# Binder mutants against an HTH TetR-type domain-containing protein

The target was an HTH TetR-type domain-containing protein.

Target sequence: MVAAQTHLSVAPQGDEDSAKRHQIMDGARRVFMDLGFDGASMNEIARAAGVSKGTLYVYFADKNRLFEAIVEQESLDQGKKAFNFDPALDAETSLRAFGRAYLEIVCRPDGGSAVRTVMAIAERMPDVGRRFYDHVIAHTMRLLGDYLEARVKAKELAIGDCYLAAAQFIMMCQATLFQPYVFQVKPAPNKEQIATVVDSAVRVFLAGYRASKS

Starting binder: SSYIFIDMREAIFESKELSENPTLSKKEKKAIMAKTIANIRKEAESPEEAKWVDKLAGYSNDVLDKSN

Structure prediction before any mutation:
């Protein structure tokens, strides 16, 4: 019986469900590492996680959903690590770090291949294009936009539309680096090329969006 | 630094959308994903990362084997 009394003033079930989901995913990680994807089974996963098979099926219909969940969680952790905004740092330092991390991700030697692949098939498979936009492009803009909103509340920046400003900053970071890379005119930019372009993007961005001192 | 799981997430989405494509054959779908996964494997920076990419290949083949 999964259902609990939820009519109480406190709703702690989210924390317990998250903990149980995490426990199951940790067990699945071990099984996938030991047995591979093909060798993994829901029985072995339930055993490794220390849960009943009935409990396991409450959270995950099959090993495909488990594998997807693990990859999604690891991807989010990598994104948080790459795009972690330290609140002790000023906007200039934080935007520079963000811009450099962003370009290192999108201009990897094979990262432009993923973009080219999606663009080549998006007309035939529009849901691939939409999911790529939602999970890569829009997600990154939202992370930056949320940071910018916090800087506006702190009166460090003055921005009317933080989502637009985030997109503007990202495009300025791409500048002369992304298109030559994705169209295979030039190799992936090195760290010095990235730093030069990102530093320029930060200066332009702050010239437009730094709050006026009163 | 390696961002291999971000690439793997996108490959998962590609596999799922490709499996629902009515125009491409299974062979064509598998060829597309094999190229994608091979490119991701080039970015692996450790044996553990390479093993995760191998699991993605198993996942993708399973998804595409069940397609039209």
């Amino acid at each position: 019986m999964v259902a609990a009394q939820t009519h109480l003033s406190v709703a702690p079930q989210g924390d317990e469900d998250s903990a149980k989901r995490h426990q199951i995913m940790d067990g699945a990680r071990r099984v996938f590492m030991d047995l591979g994807f093909d060798g993994a089974s829901m029985n072995e996963i339930a055993r490794a996680a220390g849960v009943s098979k009935g409990t396991l099926y409450v959270y995950f219909a099959d090993k495909n959903r488990l594998f997807e969940a693990i990859v999604e969680q690891e991807s989010l952790d990598q994104g948080k690590k790459a795009f972690n905004f330290d609140p002790a740092l000023d906007a200039e330092t934080s935007l520079r770090a963000f811009g450099r991390a962003y370009l290192e991700i999108v201009c990897r030697p094979d990262g432009g291949s993923a973009v080219r692949t999606v663009m080549a098939i998006a007309e035939r498979m529009p849901d691939v294009g939409r999911r790529f936009y939602d999970h890569v492009i829009a997600h990154t803009m939202r992370l930056l936009g949320d940071y910018l909103e916090a800087r506006v509340k702190a009166k460090e920046l003055a921005i009317g539309d933080c989502y637009l400003a985030a997109a503007q900053f990202i495009m300025m970071c791409q500048a002369t680096l992304f298109q030559p890379y994705v169209f295979q005119v030039k190799p992936a930019p090195n760290k010095e090329q990235i730093a030069t372009v990102v530093d320029s993007a930060v200066r332009v961005f702050l010239a437009g969006y730094r709050a006026s001192k009163s | 630094s390696s961002y291999i799981f971000i690439d793997m997430r996108e490959a998962i989405f590609e596999s799922k959308e490709l499996s629902e494509n009515p125009t491409l054959s299974k062979k064509e779908k598998k060829a597309i994903m094999a190229k994608t996964i091979a490119n991701i494997r080039k970015e692996a920076e450790s044996p553990e990362e390479a093993k995760w990419v191998d699991k993605l290949a198993g996942y993708s083949n399973d998804v595409l084997d069940k397609s039209n």

All structures and binding outcomes were predicted by computation, not measured.

## E17Y

E17Y presumably made the binder superior to the starting design in predicted binding, and was kept. Glu17 had formed a salt bridge with target Arg131 and touched Val128, but lay near the like-charged Asp127. Tyr17 packed against target Ile121 instead. Relief of charge repulsion may have outweighed the lost salt bridge.

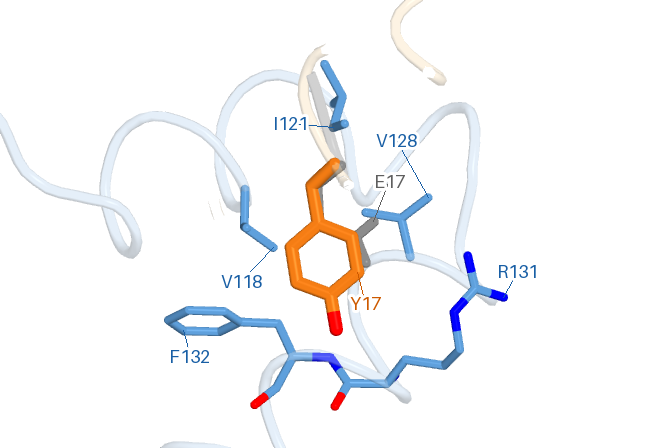
E17Y near target Ile121, Val128 and Arg131, with the old binder overlaid on the new pose (old side chain gray, new orange, target residues blue). Each close-up shows one of several predicted models, with close polar atoms joined by dashes; the text counts only contacts that most of the models share.

## Y3R

Y3R appeared to impair predicted binding relative to the best design so far, and was dropped. At this binder loop position both side chains contacted target Ile105, and arginine added a hydrogen bond to the Glu104 backbone. The contacts did not explain the decline.

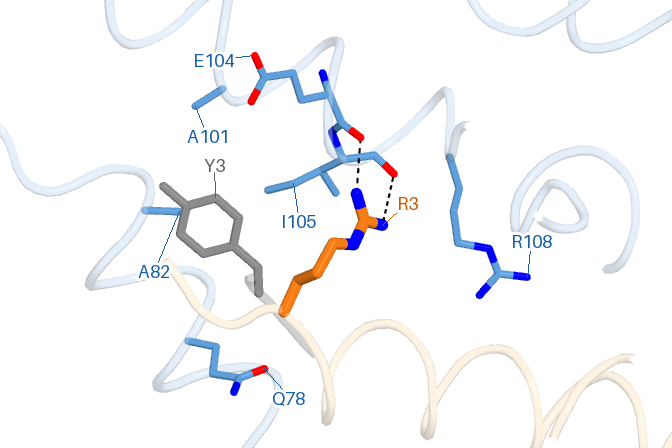
Y3R beside target Glu104, Ile105 and Arg108.

## D7Y

With D7Y, target engagement was predicted to be enhanced, and the replacement was carried forward. Asp7, in the first helix, had only grazed target Arg108. Tyr7 lay against target Ile105 and Arg108 and hydrogen-bonded to the Glu104 backbone. The ring probably covered surface that the short aspartate could not reach.

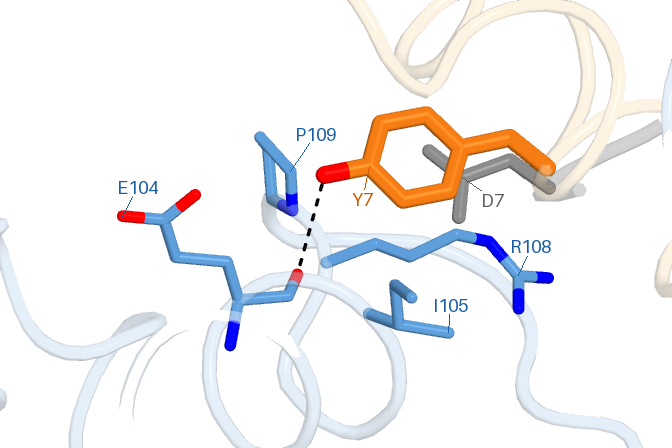
D7Y with target Glu104, Ile105 and Arg108.

## K51F

In modelled binding, the K51F mutant was inferior to the best design so far, so Lys51 stayed. In the third helix, the lysine had touched target Met33, whereas phenylalanine also reached Phe32 and Gly36. Binder Lys55 lost those same partners, suggesting that the ring displaced existing packing.

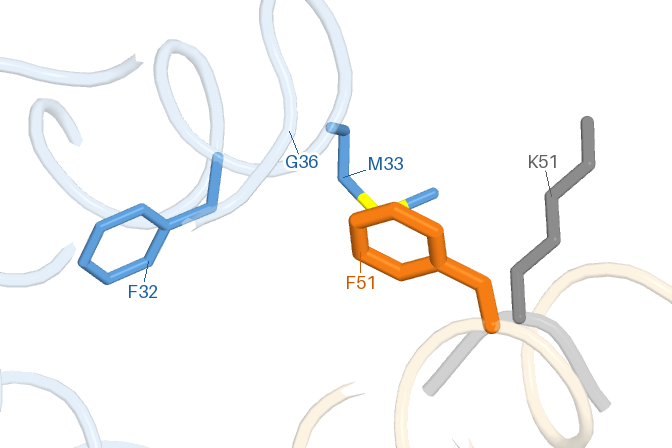
K51F next to target Phe32, Met33 and Gly36.

## I4Y

I4Y appeared to impair computed binding severely and was not kept. The backbone of Ile4 had hydrogen-bonded to target Gln78, which Tyr4 scarcely touched. The pose shifted, binder Phe5 lost its own backbone bond to Gln78, and binder Tyr3 parted from target Glu104. The bulky ring may have unseated the start of the first helix.

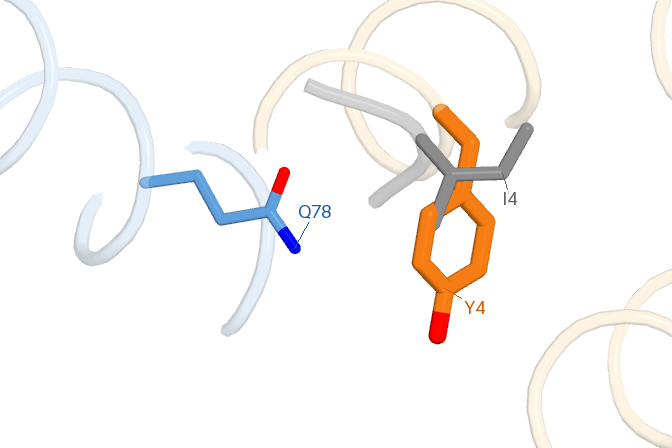
I4Y near target Gln78.

## W52L

With W52L, engagement was expected to be greatly impaired, and tryptophan was retained. Trp52 had extended from the third helix across target Arg29, Phe32, Met33, Phe67 and Ile70. Leucine reached only Met33 and was probably too small to fill this largely hydrophobic patch.

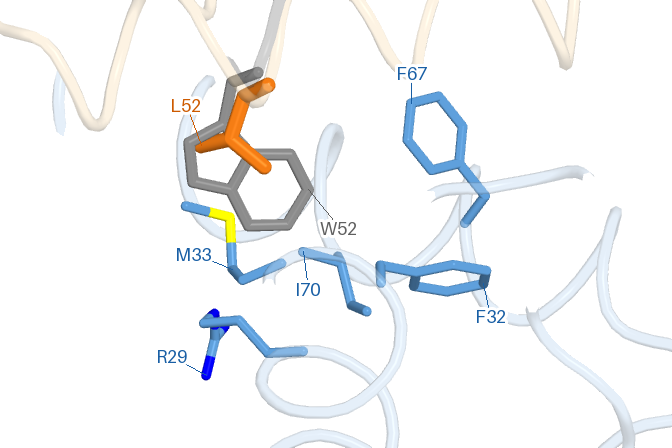
W52L among target Arg29, Phe32, Met33, Phe67 and Ile70.

## E14S

E14S made the binder far inferior in predicted binding and was discarded. Glu14, in the first helix, had formed a salt bridge with target Arg108, hydrogen-bonded to Thr117 and the Ser113 backbone, and rested against Ala114. Ser14 made no stable contact, apparently being too short to reach these partners.

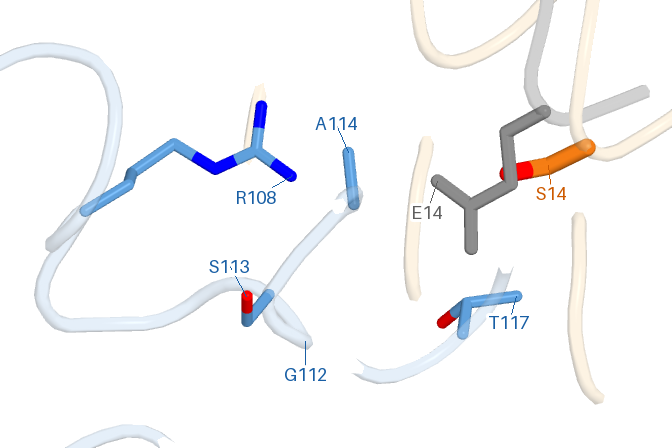
E14S with target Arg108, Ser113, Ala114 and Thr117.

## Y17A

Y17A appeared to improve modelled binding, and alanine joined Tyr7 in the best design so far. Tyr17 had by then been resting on target Val118 and Val128, while Ala17 merely brushed Thr117 and Ile121. However, binder Phe13 regained target Arg131 and Phe132, and binder Arg9 recovered a hydrogen bond to the target His135 backbone. Alanine may have let the helix settle while, like tyrosine, avoiding the original negative charge.

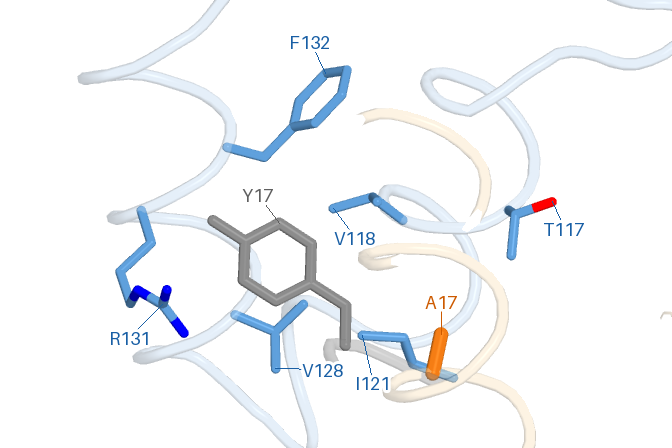
Y17A near target Thr117, Val118, Ile121 and Val128.

## I6F

With I6F, predicted engagement was essentially preserved, and Ile6 remained. Both residues contacted target Ser75, Gln78 and Ile105 and made the backbone hydrogen bond to Gln78. Phenylalanine also touched target Gly79, without evident benefit.

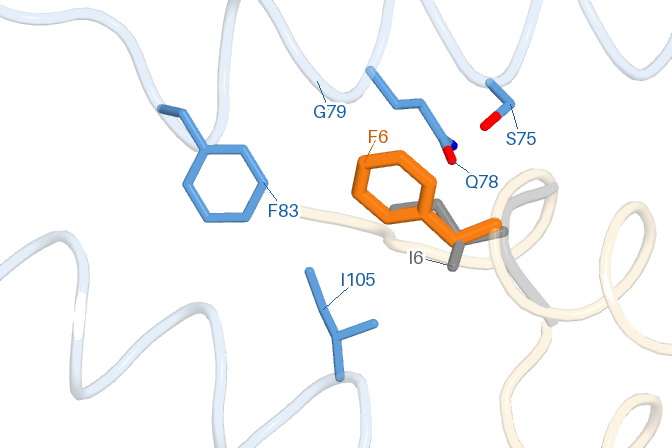
I6F beside target Ser75, Gln78, Gly79 and Ile105.

## E10K+I12L+F13N

In computed binding, E10K+I12L+F13N was far inferior to the best design so far and was dropped. Binder Glu10 had paired with target Arg108, Ile12 had packed against target Phe67, Glu68 and Val71, and Phe13 against target Arg131 and Phe132. The mutant could not be placed reliably on the target. Charge reversal near Arg108 and loss of the aromatic ring were plausible causes, but no replacement was tested alone.

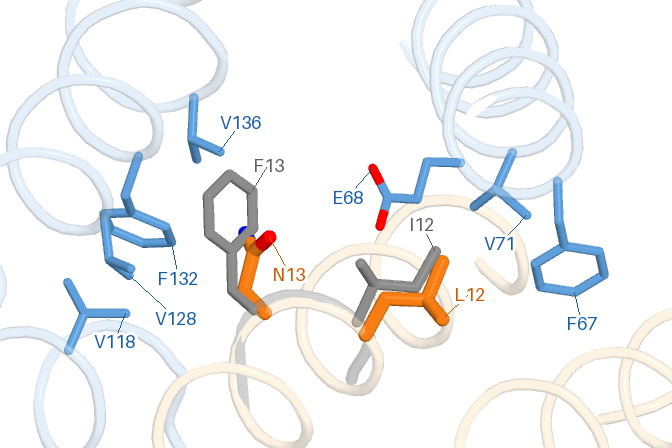
F13N and I12L, overlaid on the earlier design's pose, near target Phe67, Val71 and Phe132.

## E14Q+N39E+K55I

E14Q+N39E+K55I appeared to improve predicted binding, and all three replacements were carried forward. Gln14 gave up the salt bridge to target Arg108 but hydrogen-bonded to Ser113 and Thr117. Glu39, in the second helix, kept the contact with target Asp110 and added Pro109. Ile55 exchanged target Gly36 for Phe37 while retaining Phe32, Met33 and Phe67, a setting suited to a nonpolar side chain. Binder Glu20 also gained a salt bridge with target Arg131. The improvement could not be assigned to any one change.

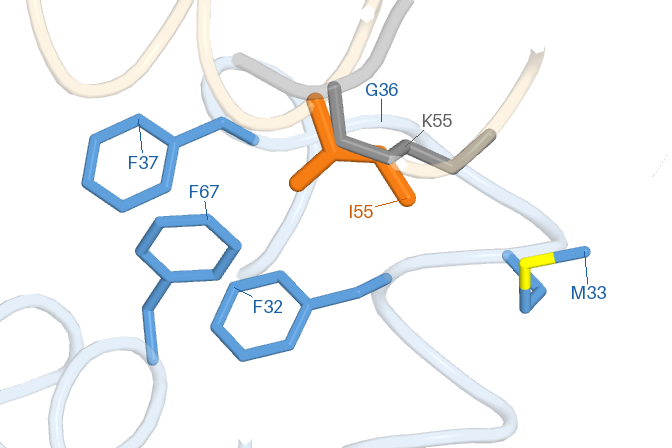
K55I among target Phe32, Met33, Gly36, Phe37 and Phe67.

## I4N

With I4N, engagement was expected to stay about the same, so Ile4 was kept. Asn4 maintained the backbone hydrogen bond to target Gln78, although binder Tyr3 lost contact with target Glu104. Together with I4Y, this suggested that backbone placement mattered more here than hydrophobicity.

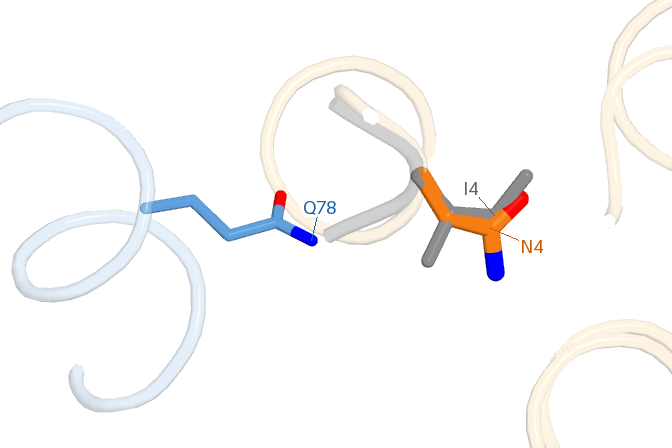
I4N next to target Gln78.

## Y7F+E10D+Q14E

Y7F+E10D+Q14E left modelled binding on par with the best design so far and was not adopted. Phe7 still packed against target Ile105 and Arg108, Asp10 kept the Arg108 salt bridge but lost target Ala114, and Glu14 still hydrogen-bonded to target Ser113 and Thr117, though not to the Ser113 backbone. Elsewhere, binder Arg9 lost its salt bridge with target Glu72, while binder Phe13 regained target Arg131. These conservative replacements seemed tolerated as a group.

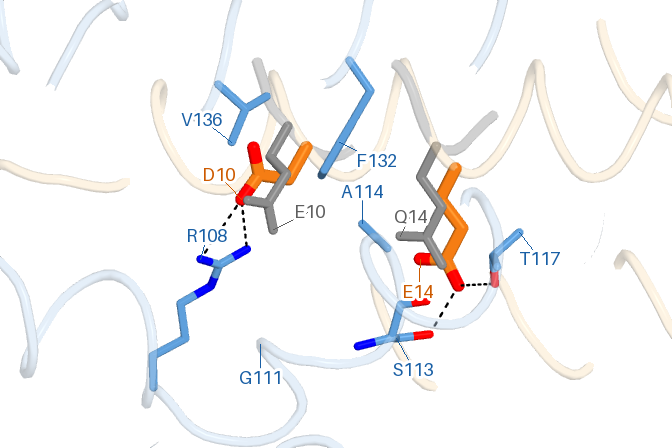
Q14E and E10D with target Arg108, Ser113, Ala114 and Thr117.

## T23W

T23W appeared to have no appreciable effect on computed binding, and threonine stayed. Thr23, in a binder loop, had hardly reached target Arg124, whereas Trp23 lay against Ile121 and Arg124. Extra packing at this apparently peripheral site seemed to count for little.

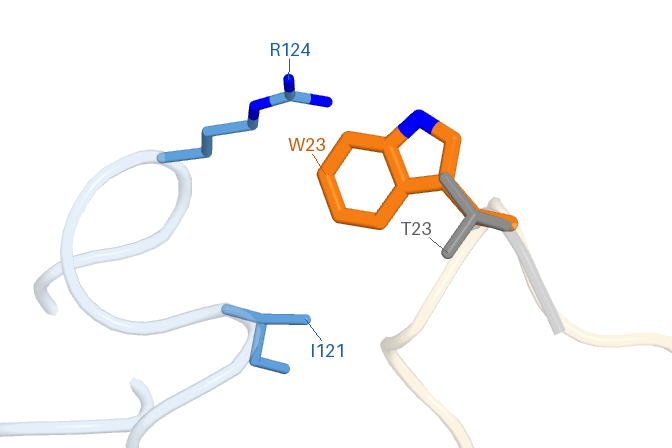
T23W beside target Ile121 and Arg124.

## L56H

With L56H, engagement was predicted to be severely impaired, and the mutant was set aside. Leu56, in the third helix, had rested on target Phe67, but no dependable binding arrangement emerged with histidine. A polar ring was probably a poor match for this hydrophobic surface.

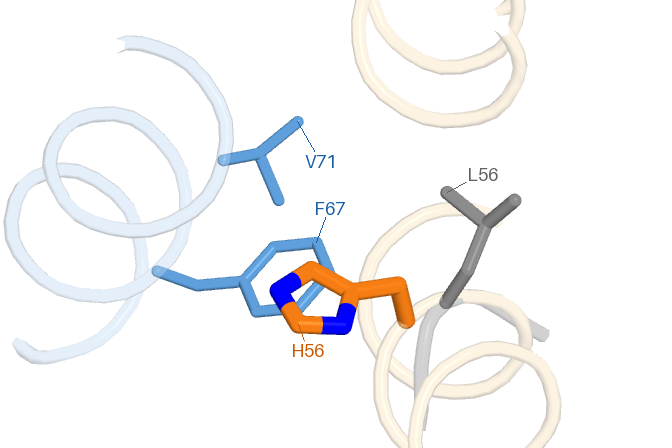
L56H, overlaid on the earlier design's pose, near target Phe67 and Val71.

## The best design and what the predictions favored

The best design overall carried D7Y+E14Q+E17A+N39E+K55I and was predicted to bind far better than the starting binder.

Final sequence: SSYIFIYMREAIFQSKALSENPTLSKKEKKAIMAKTIAEIRKEAESPEEAKWVDILAGYSNDVLDKSN

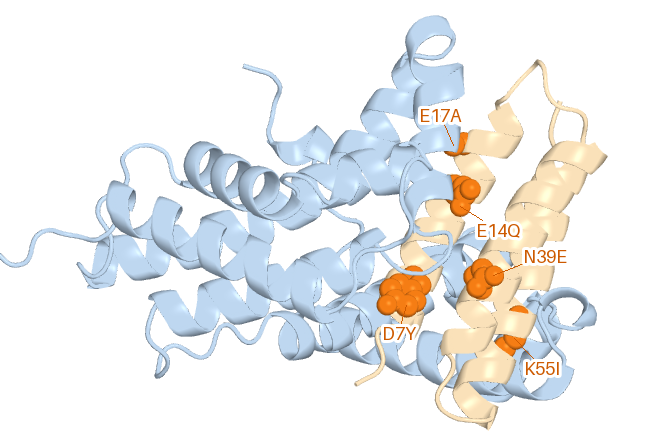
The whole final complex, with the target pale blue, the binder pale orange and side chains that differ from the start as orange spheres.

The predictions favored an interface carried by the binder's first and third helices. In the third, large Trp52 and nonpolar Leu56, accompanied by Ile55 and Tyr59, covered the target's hydrophobic patch around Phe32, Met33, Phe37 and Phe67. In the first, the models favored backbone hydrogen bonds from positions 4 to 6 to target Gln78, an aromatic ring at 7 against target Ile105 and Arg108, a long polar side chain at 14 reaching target Ser113 and Thr117, and a small uncharged residue at 17. An acid at 10, isoleucine at 12 and phenylalanine at 13 were supported only by combined replacements.

The predictions argued against shrinking binder positions 14 or 52, and against histidine at 56, arginine at 3, tyrosine at 4 or phenylalanine at 51. Larger rings at 6 and 23 added contact without a predicted gain.